# Substitutions in a helical minibinder against a RelE/ParE family toxin

The target was a type II toxin-antitoxin system RelE/ParE family toxin from Inhella sp., and the sequence used may represent one domain of the protein. The binding site lay along two of its helices and the short loop joining them, a surface where leucines and a tyrosine sit among charged and polar side chains.

Target sequence: MSSAQGGFQVSYTRQAQDDLLRLYDFLLARARHSEDLARAQEVIDQLREHVERRLSQTPHLYRHPLGNPHLRELVVAAPGAGYVALYDITDSRKVTVIAVRHQLEDDYL

The binder was an 84-residue minibinder that faced this site with two helices of its own.

Starting binder sequence: SRAERRRRVRELVDPGLDQLQWMLEQVEKARSEFEARVRAAARSGGGGRRFRREVAREREHFQRTARRVARMRRKLLRFLRRSA

Co-folded model of the target and the binder:
């Protein structure tokens, strides 16, 4: 289902873009062989694809725990790790991704 | 063959280099727009301590991001050099 048919436009804040850059940096730092470069790119591409697909279609499906009605989380599985996208539904047709993190924060260290 | 291996490594590296170049361009665009706003605010009387701290923080952010991208680019280029 395309976002043009009633879906939401997904955008990223500067912090979320920085988080993705830091993740890519982390993956490149661990790359030992050229094939690891393709895997690093694939992780980033799959993460973005998953986030954008889910949030363009069903952004109201996921919610943050009690205490903050404006923030929501989407959990994304990827090979070897899980990630969390923190987002806000900014209006009737827009979703803004605010941050992206490892699900278990210590994975990137 | 050696030529085939080199072509394969370049195929794996070039997309990353393109992405990093695009990111550098976005950072520079954002920095330029930010500096224009800083100049405009200064002309209209901006210059308080909070304003100067915010400006310094944003400038540090752009510098850190540029250094990170440059380091990542060097990492990719090392793969090309080592495949030669």
């Amino acid at each position: 289902m395309s976002s043009a048919q009633g879906g939401f436009q997904v955008s990223y804040t500067r912090q979320a873009q920085d988080d993705l850059l830091r993740l890519y940096d982390f993956l490149l730092a661990r790359a030992r062989h050229s094939e690891d470069l393709a895997r690093a790119q694939e992780v980033i591409d799959q993460l973005r694809e998953h986030v954008e697909r889910r949030l363009s279609q069903t952004p109201h499906l996921y919610r943050h725990p009690l205490g903050n009605p404006h923030l929501r989380e989407l959990v994304v599985a990827a090979p070897g790790a899980g990630y969390v996208a923190l987002y806000d539904i900014t209006d009737s047709r827009k979703v803004t991704v605010i941050a992206v993190r490892h699900q278990l924060e210590d994975d990137y260290l | 063959s050696r030529a085939e291996r080199r072509r394969r490594v370049r195929e794996l590296v070039d997309p990353g280099l393109d992405q990093l170049q695009w990111m550098l361009e976005q950072v520079e665009k954002a920095r330029s727009e930010f500096e224009a706003r800083v100049r405009a605010a200064a002309r209209s009387g901006g210059g308080g301590r909070r304003f100067r701290r915010e400006v310094a923080r944003e400038r540090e952010h752009f510098q850190r991001t540029a250094r990170r991208v440059a380091r990542m680019r060097r990492k990719l280029l090392r793969f090309l050099r080592r495949s030669a």

All structures and outcomes below were computed, so any statement about binding is a prediction that no experiment has checked. Each design was made from the best one so far, called the template, and compared with it. Every substitution was in the binder.

## R68->L

R68->L ranked lower than the template. In the binder's second helix, R68 had lain against the target's L21, R22 and D25 and formed a salt bridge with D25. Leucine still touched L21 and D25, but it no longer reached R22 and had no charge to offer the aspartate. The likely cost was replacing a charge partner with plain hydrocarbon next to a carboxylate. Arginine was kept.

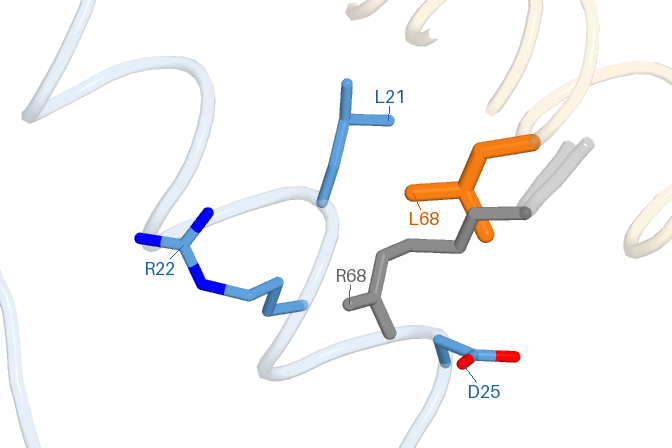
R68->L beside the target's L21, R22 and D25, with the old side chain in gray, the new one in orange and target residues in blue. Here and below, any dashes link polar atoms that lie close in one sampled model; only those that persist from model to model count as bonds in the text.

## E58->K

Predicted affinity was essentially unchanged by E58->K. The glutamate, also in the second helix, had formed a salt bridge with the target's R14, whereas lysine made no steady contact with the target. That a charge reversal was tolerated suggests this pair contributed little, perhaps because a flexible side chain at the end of the site can turn toward water. The template stayed as it was.

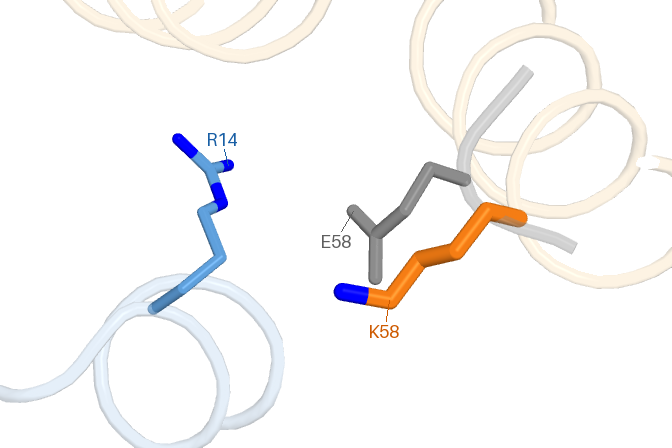
E58->K shown with the target's R14.

## Q19->K

Q19->K ranked about level with the template. From the binder's first helix, Q19 had rested on the target's Y24 and hydrogen-bonded to its Q41. Lysine gave up those contacts and formed a salt bridge with the target's D45. One polar arrangement apparently compensated for the other, and the substitution was not carried forward.

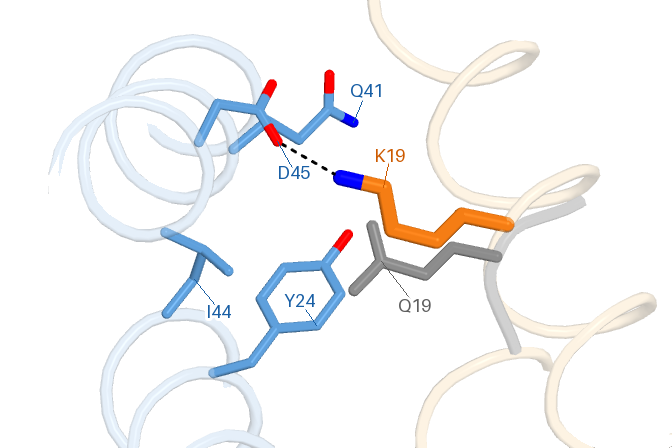
Q19->K among the target's Y24, Q41, I44 and D45.

## V9->I

V9->I was computed to be neutral. Valine, near the start of the first helix, had packed against the target's S34, while the larger isoleucine only grazed it. A small polar serine offers little greasy surface, which may be why an extra carbon earned nothing. Valine remained.

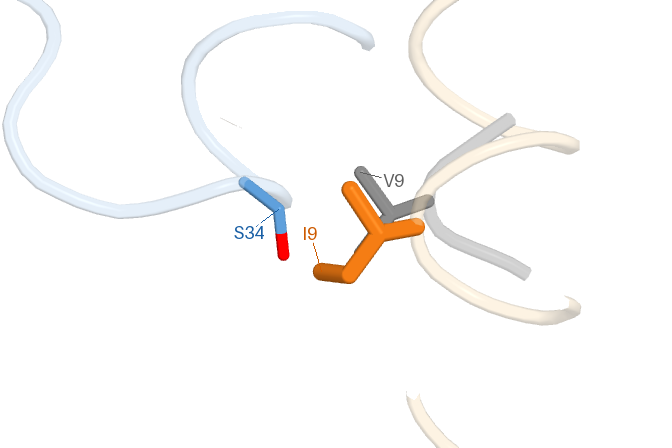
V9->I next to the target's S34.

## R31->H

R31->H was predicted to stabilize the complex. Neither arginine nor histidine at this first-helix position made steady contact with the target, so the contacts did not explain the gain. An indirect effect on the binder's shape or overall charge was possible but not demonstrated. This design became the template, and the following designs carried H31.

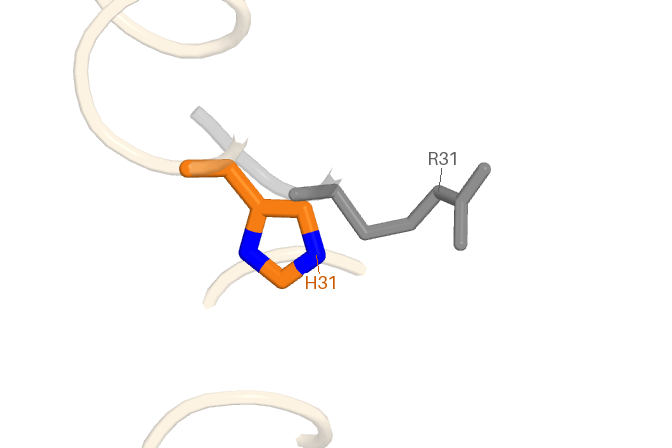
R31->H, with no target residue close enough to be drawn.

## Q26->G

With Q26->G, the ranking hardly moved. Both glutamine and glycine at this first-helix position only brushed the target's Q17. Elsewhere, the binder's P15 came to rest on the target's Q41, and the binder's K75 gained a hydrogen bond to the backbone of the target's L28. The glutamine side chain seemed dispensable, although glycine generally weakens a helix and these new contacts could have offset such a cost. Q26 was retained.

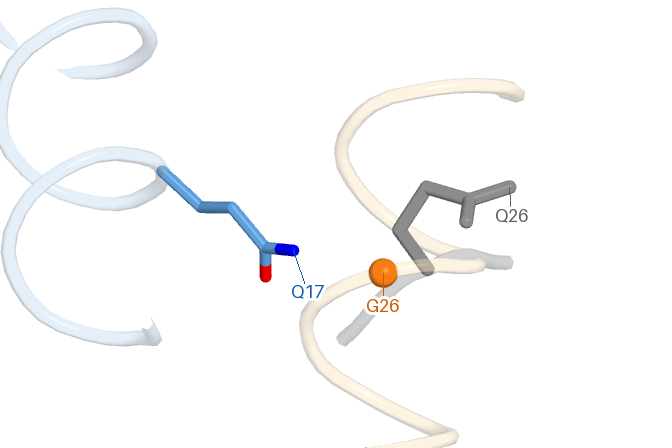
Q26->G near the target's Q17.

## L76->Y

L76->Y was computed to be unfavorable. L76, in the second helix, had sat against the target's L28 and L37. Tyrosine preserved both contacts and added a hydrogen bond to the target's Y24. The first helix, however, lost contacts: the binder's Q19 left the target's Y24 and Q41, and the binder's L20 also left Y24. The larger ring probably crowded the space around Y24, giving up more in neighboring packing than the hydrogen bond returned. The template kept leucine.

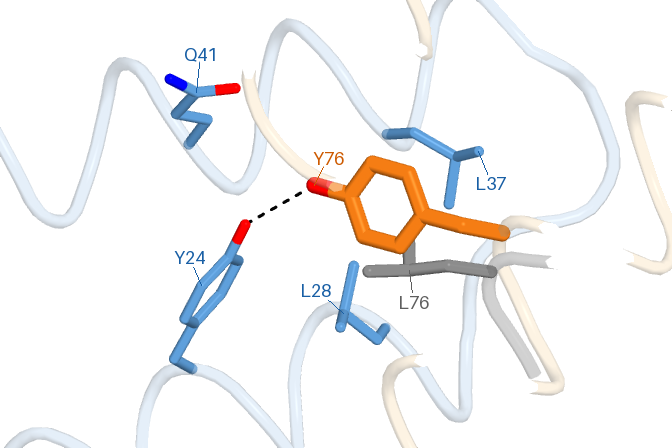
L76->Y with the target's Y24, L28, L37 and Q41.

## M72->V

Predicted affinity was much lower with M72->V. From the second helix, methionine had stretched across the target's L21, Y24, D25 and L28, in the middle of the site. Valine still touched L21, Y24 and D25 but fell short of L28. The binder's V9 also lost the target's S34, and its Q19 lost the target's Y24 and Q41. A new salt bridge between the binder's R68 and the target's D18 did not make up the difference.

A long, flexible, nonpolar side chain appeared to suit this broad patch. Valine is shorter, branches close to the backbone and is less comfortable in a helix, any of which may have altered how the binder sat. M72 stayed.

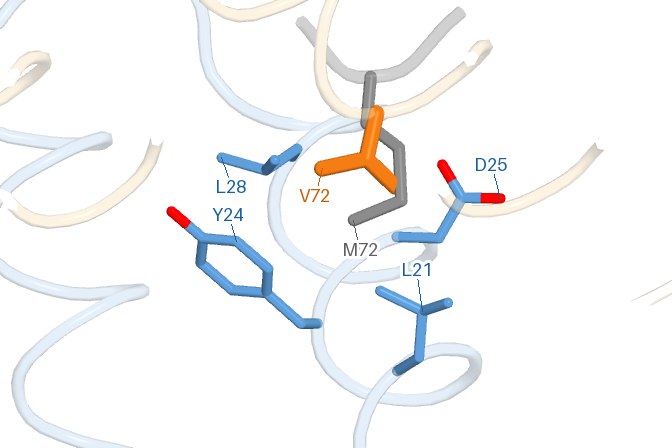
M72->V against the target's L21, Y24, D25 and L28.

## F79->E

F79->E was predicted to destabilize the complex strongly. Near the end of the second helix, the phenylalanine ring had nestled against the target's loop residues A31, R32 and H33 and the adjoining helical residues S34 and L37. Glutamate kept only L37 and formed no salt bridge with the nearby R32. Elsewhere, the binder's P15 gained contact with the target's Q41 as the binder's Q19 lost it. Losing the ring's broad coverage was a plausible cause, though this design alone could not separate that from the added charge. It was not adopted.

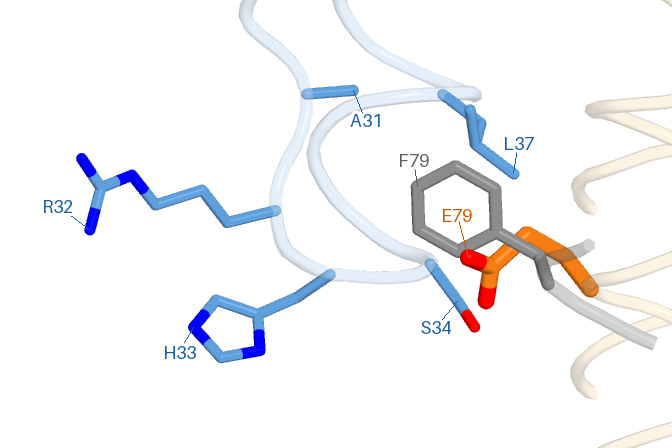
F79->E beside the target's A31, R32, H33, S34 and L37.

## F79->V

F79->V also ranked far below the template. Like glutamate, valine touched only the target's L37, leaving the loop and S34 uncovered. Because a charged replacement and a nonpolar one both fared so poorly, the size and flat shape of phenylalanine probably mattered more than hydrophobicity alone. F79 was kept.

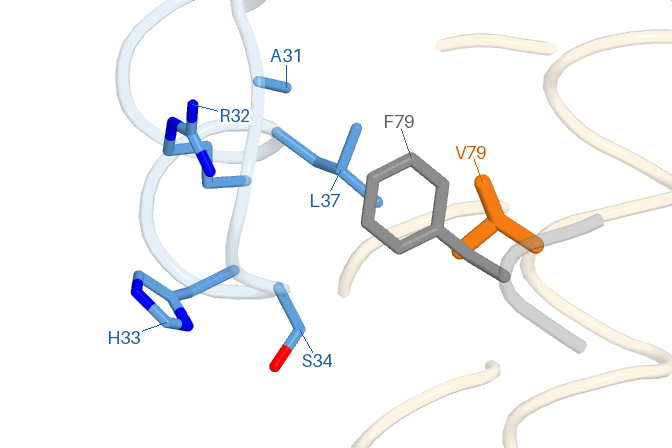
F79->V beside the target's A31, R32, H33, S34 and L37.

## L20->F

L20->F was computed to be highly unfavorable. The binder's L20, in the first helix, had packed on the target's Y24. Phenylalanine held that contact and extended to the target's L28, which the binder's K75 now packed against too. Meanwhile the binder's Q19 came away from the target's Y24 and Q41, and its W22 from the target's R48. As with L76->Y, an aromatic ring near Y24 gained a contact of its own while its neighbors lost theirs, suggesting that the rigid bulk pushed the first helix out of place. Leucine remained.

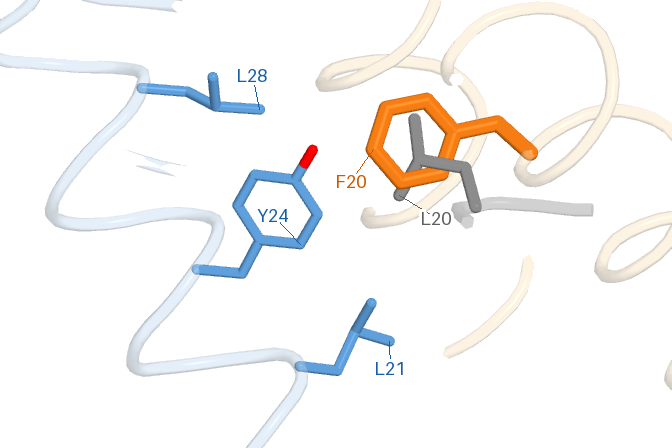
L20->F with the target's L21, Y24 and L28.

## K75->I

K75->I had lower predicted affinity than the template. Lysine, in the second helix, had only skimmed the target's L28 and A29. Isoleucine packed more fully on L28, but the binder's V9 lost the target's S34 and its Q19 lost the target's Q41. The position lay near the target's acidic D25, where a flexible, positive side chain may fit better than a branched hydrophobic one. That explanation was tentative, since lysine had no steady salt bridge in this template. K75 was retained.

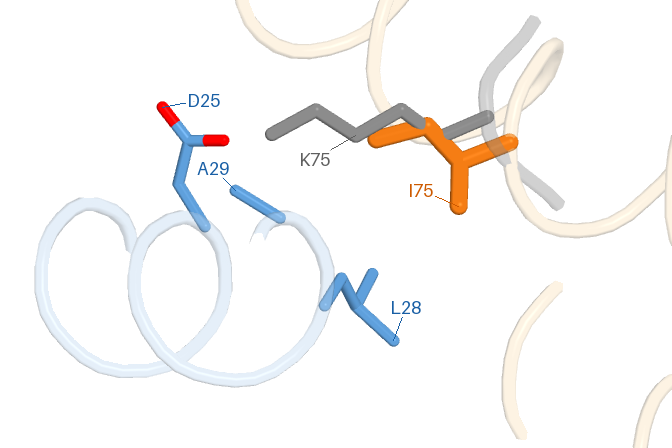
K75->I near the target's D25, L28 and A29.

## V13->A

V13->A ranked far lower, and the prediction did not settle on a reliable binding arrangement. In the template, this first-helix valine had made only glancing contact with the target's L37, too little to explain so large a drop. It may have supported the packing between the binder's helices or positioned neighboring interface residues, but without a dependable structure that remained conjecture. The template kept V13.

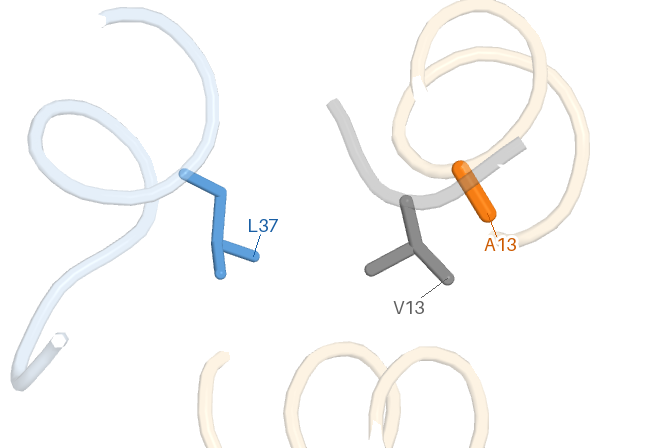
V13->A shown with the target's L37.

## V69->A

Predicted affinity was higher with V69->A. Valine, in the second helix, had touched the target's L21, whereas alanine had no steady target contact. The gains appeared on the first helix: the backbone of the binder's G16 hydrogen-bonded to the target's Y24, Q19 hydrogen-bonded to the target's D45, and M23 packed against the target's I44. In exchange, the binder's L20 lost its packing on Y24, H61 its hydrogen bond to the target's D18, and R68 its packing on L21.

Removing bulk may have let the binder settle into a better fit, and alanine's preference for helices could also have helped. This design, carrying H31 and A69, became the template.

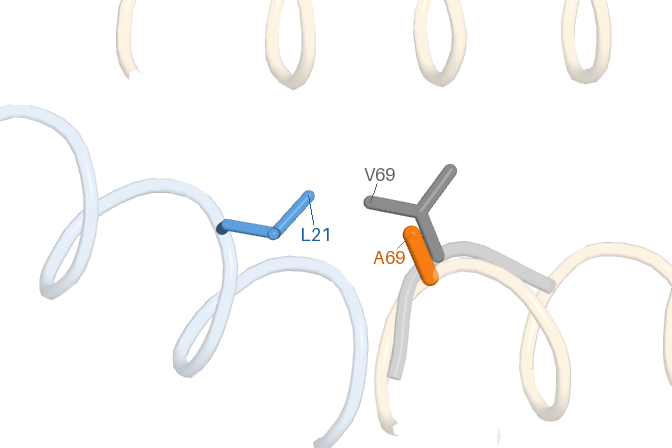
V69->A next to the target's L21.

## L20->M

L20->M was predicted neither to stabilize nor to destabilize the complex appreciably. In the new template, the binder's L20 only brushed the target's L21 and Y24, and methionine restored packing on Y24. The binder's V27 gained contact with the target's D18, while its L12 lost the target's E35. A flexible chain seemed to fit where a rigid ring had not, although phenylalanine had been tried in an earlier template. The substitution was not carried forward.

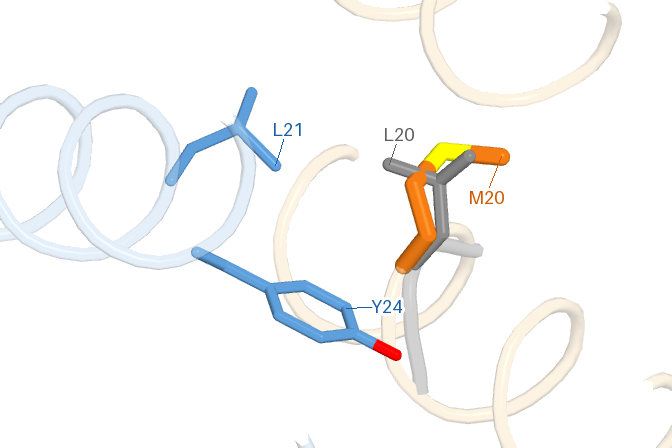
L20->M with the target's L21 and Y24.

## R71->K

R71->K ranked much the same as the template. This second-helix arginine had formed a salt bridge with the target's D25 in the starting binder, but by now made only marginal contact with it. Lysine made no steady contact. Little was probably at stake, since the binder's R68 and K75 both paired with D25 in this template. R71 stayed.

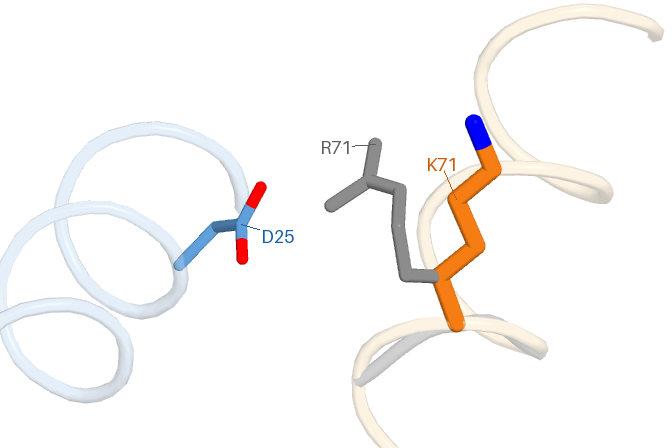
R71->K near the target's D25.

## The resulting binder

The best design overall was R31->H/V69->A. It ranked far higher than the starting binder, and its interface was predicted with confidence. Each substitution had improved the ranking when added, though neither new side chain made steady contact with the target.

Final binder sequence: SRAERRRRVRELVDPGLDQLQWMLEQVEKAHSEFEARVRAAARSGGGGRRFRREVAREREHFQRTARRAARMRRKLLRFLRRSA

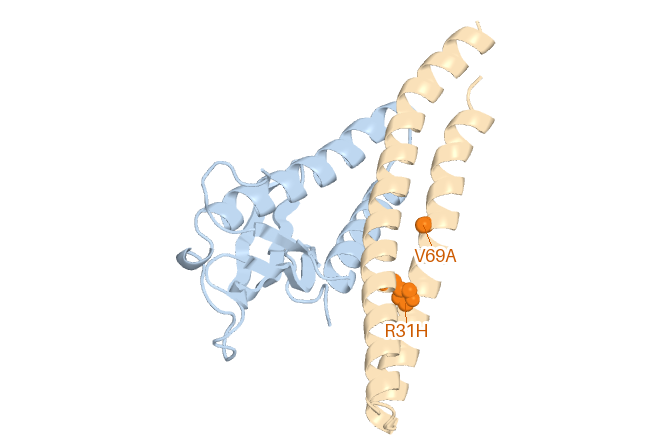
The whole final complex, with the target in pale blue, the binder in pale orange and the side chains of R31->H/V69->A as orange spheres.

## What the predictions favored against this target

The predictions favored a nonpolar strip on the binder's second helix: a long, flexible M72 across the target's L21, Y24, D25 and L28, an aliphatic L76 on L28 and L37, and an aromatic F79 against the stretch from A31 to S34 and L37. Beside that strip, they favored positive side chains at binder positions 68 and 75, near the target's D25. They also favored alanine over valine at 69, and valine at 13 and histidine at 31 for reasons the contacts left unclear.

On the first helix, the binder's G16, Q19 and M23 met the target's Y24, with Q19 and M23 also reaching I44. Position 19 accepted glutamine or lysine, and position 20 leucine or methionine. Positions 9, 26, 58 and 71 tolerated the single alternative tried at each.

The changes to avoid, by these predictions, were smaller side chains at 13, 72 or 79, hydrophobic replacements at 68 or 75, and aromatic rings at 20 or 76, where an added local contact came with lost packing around the target's Y24.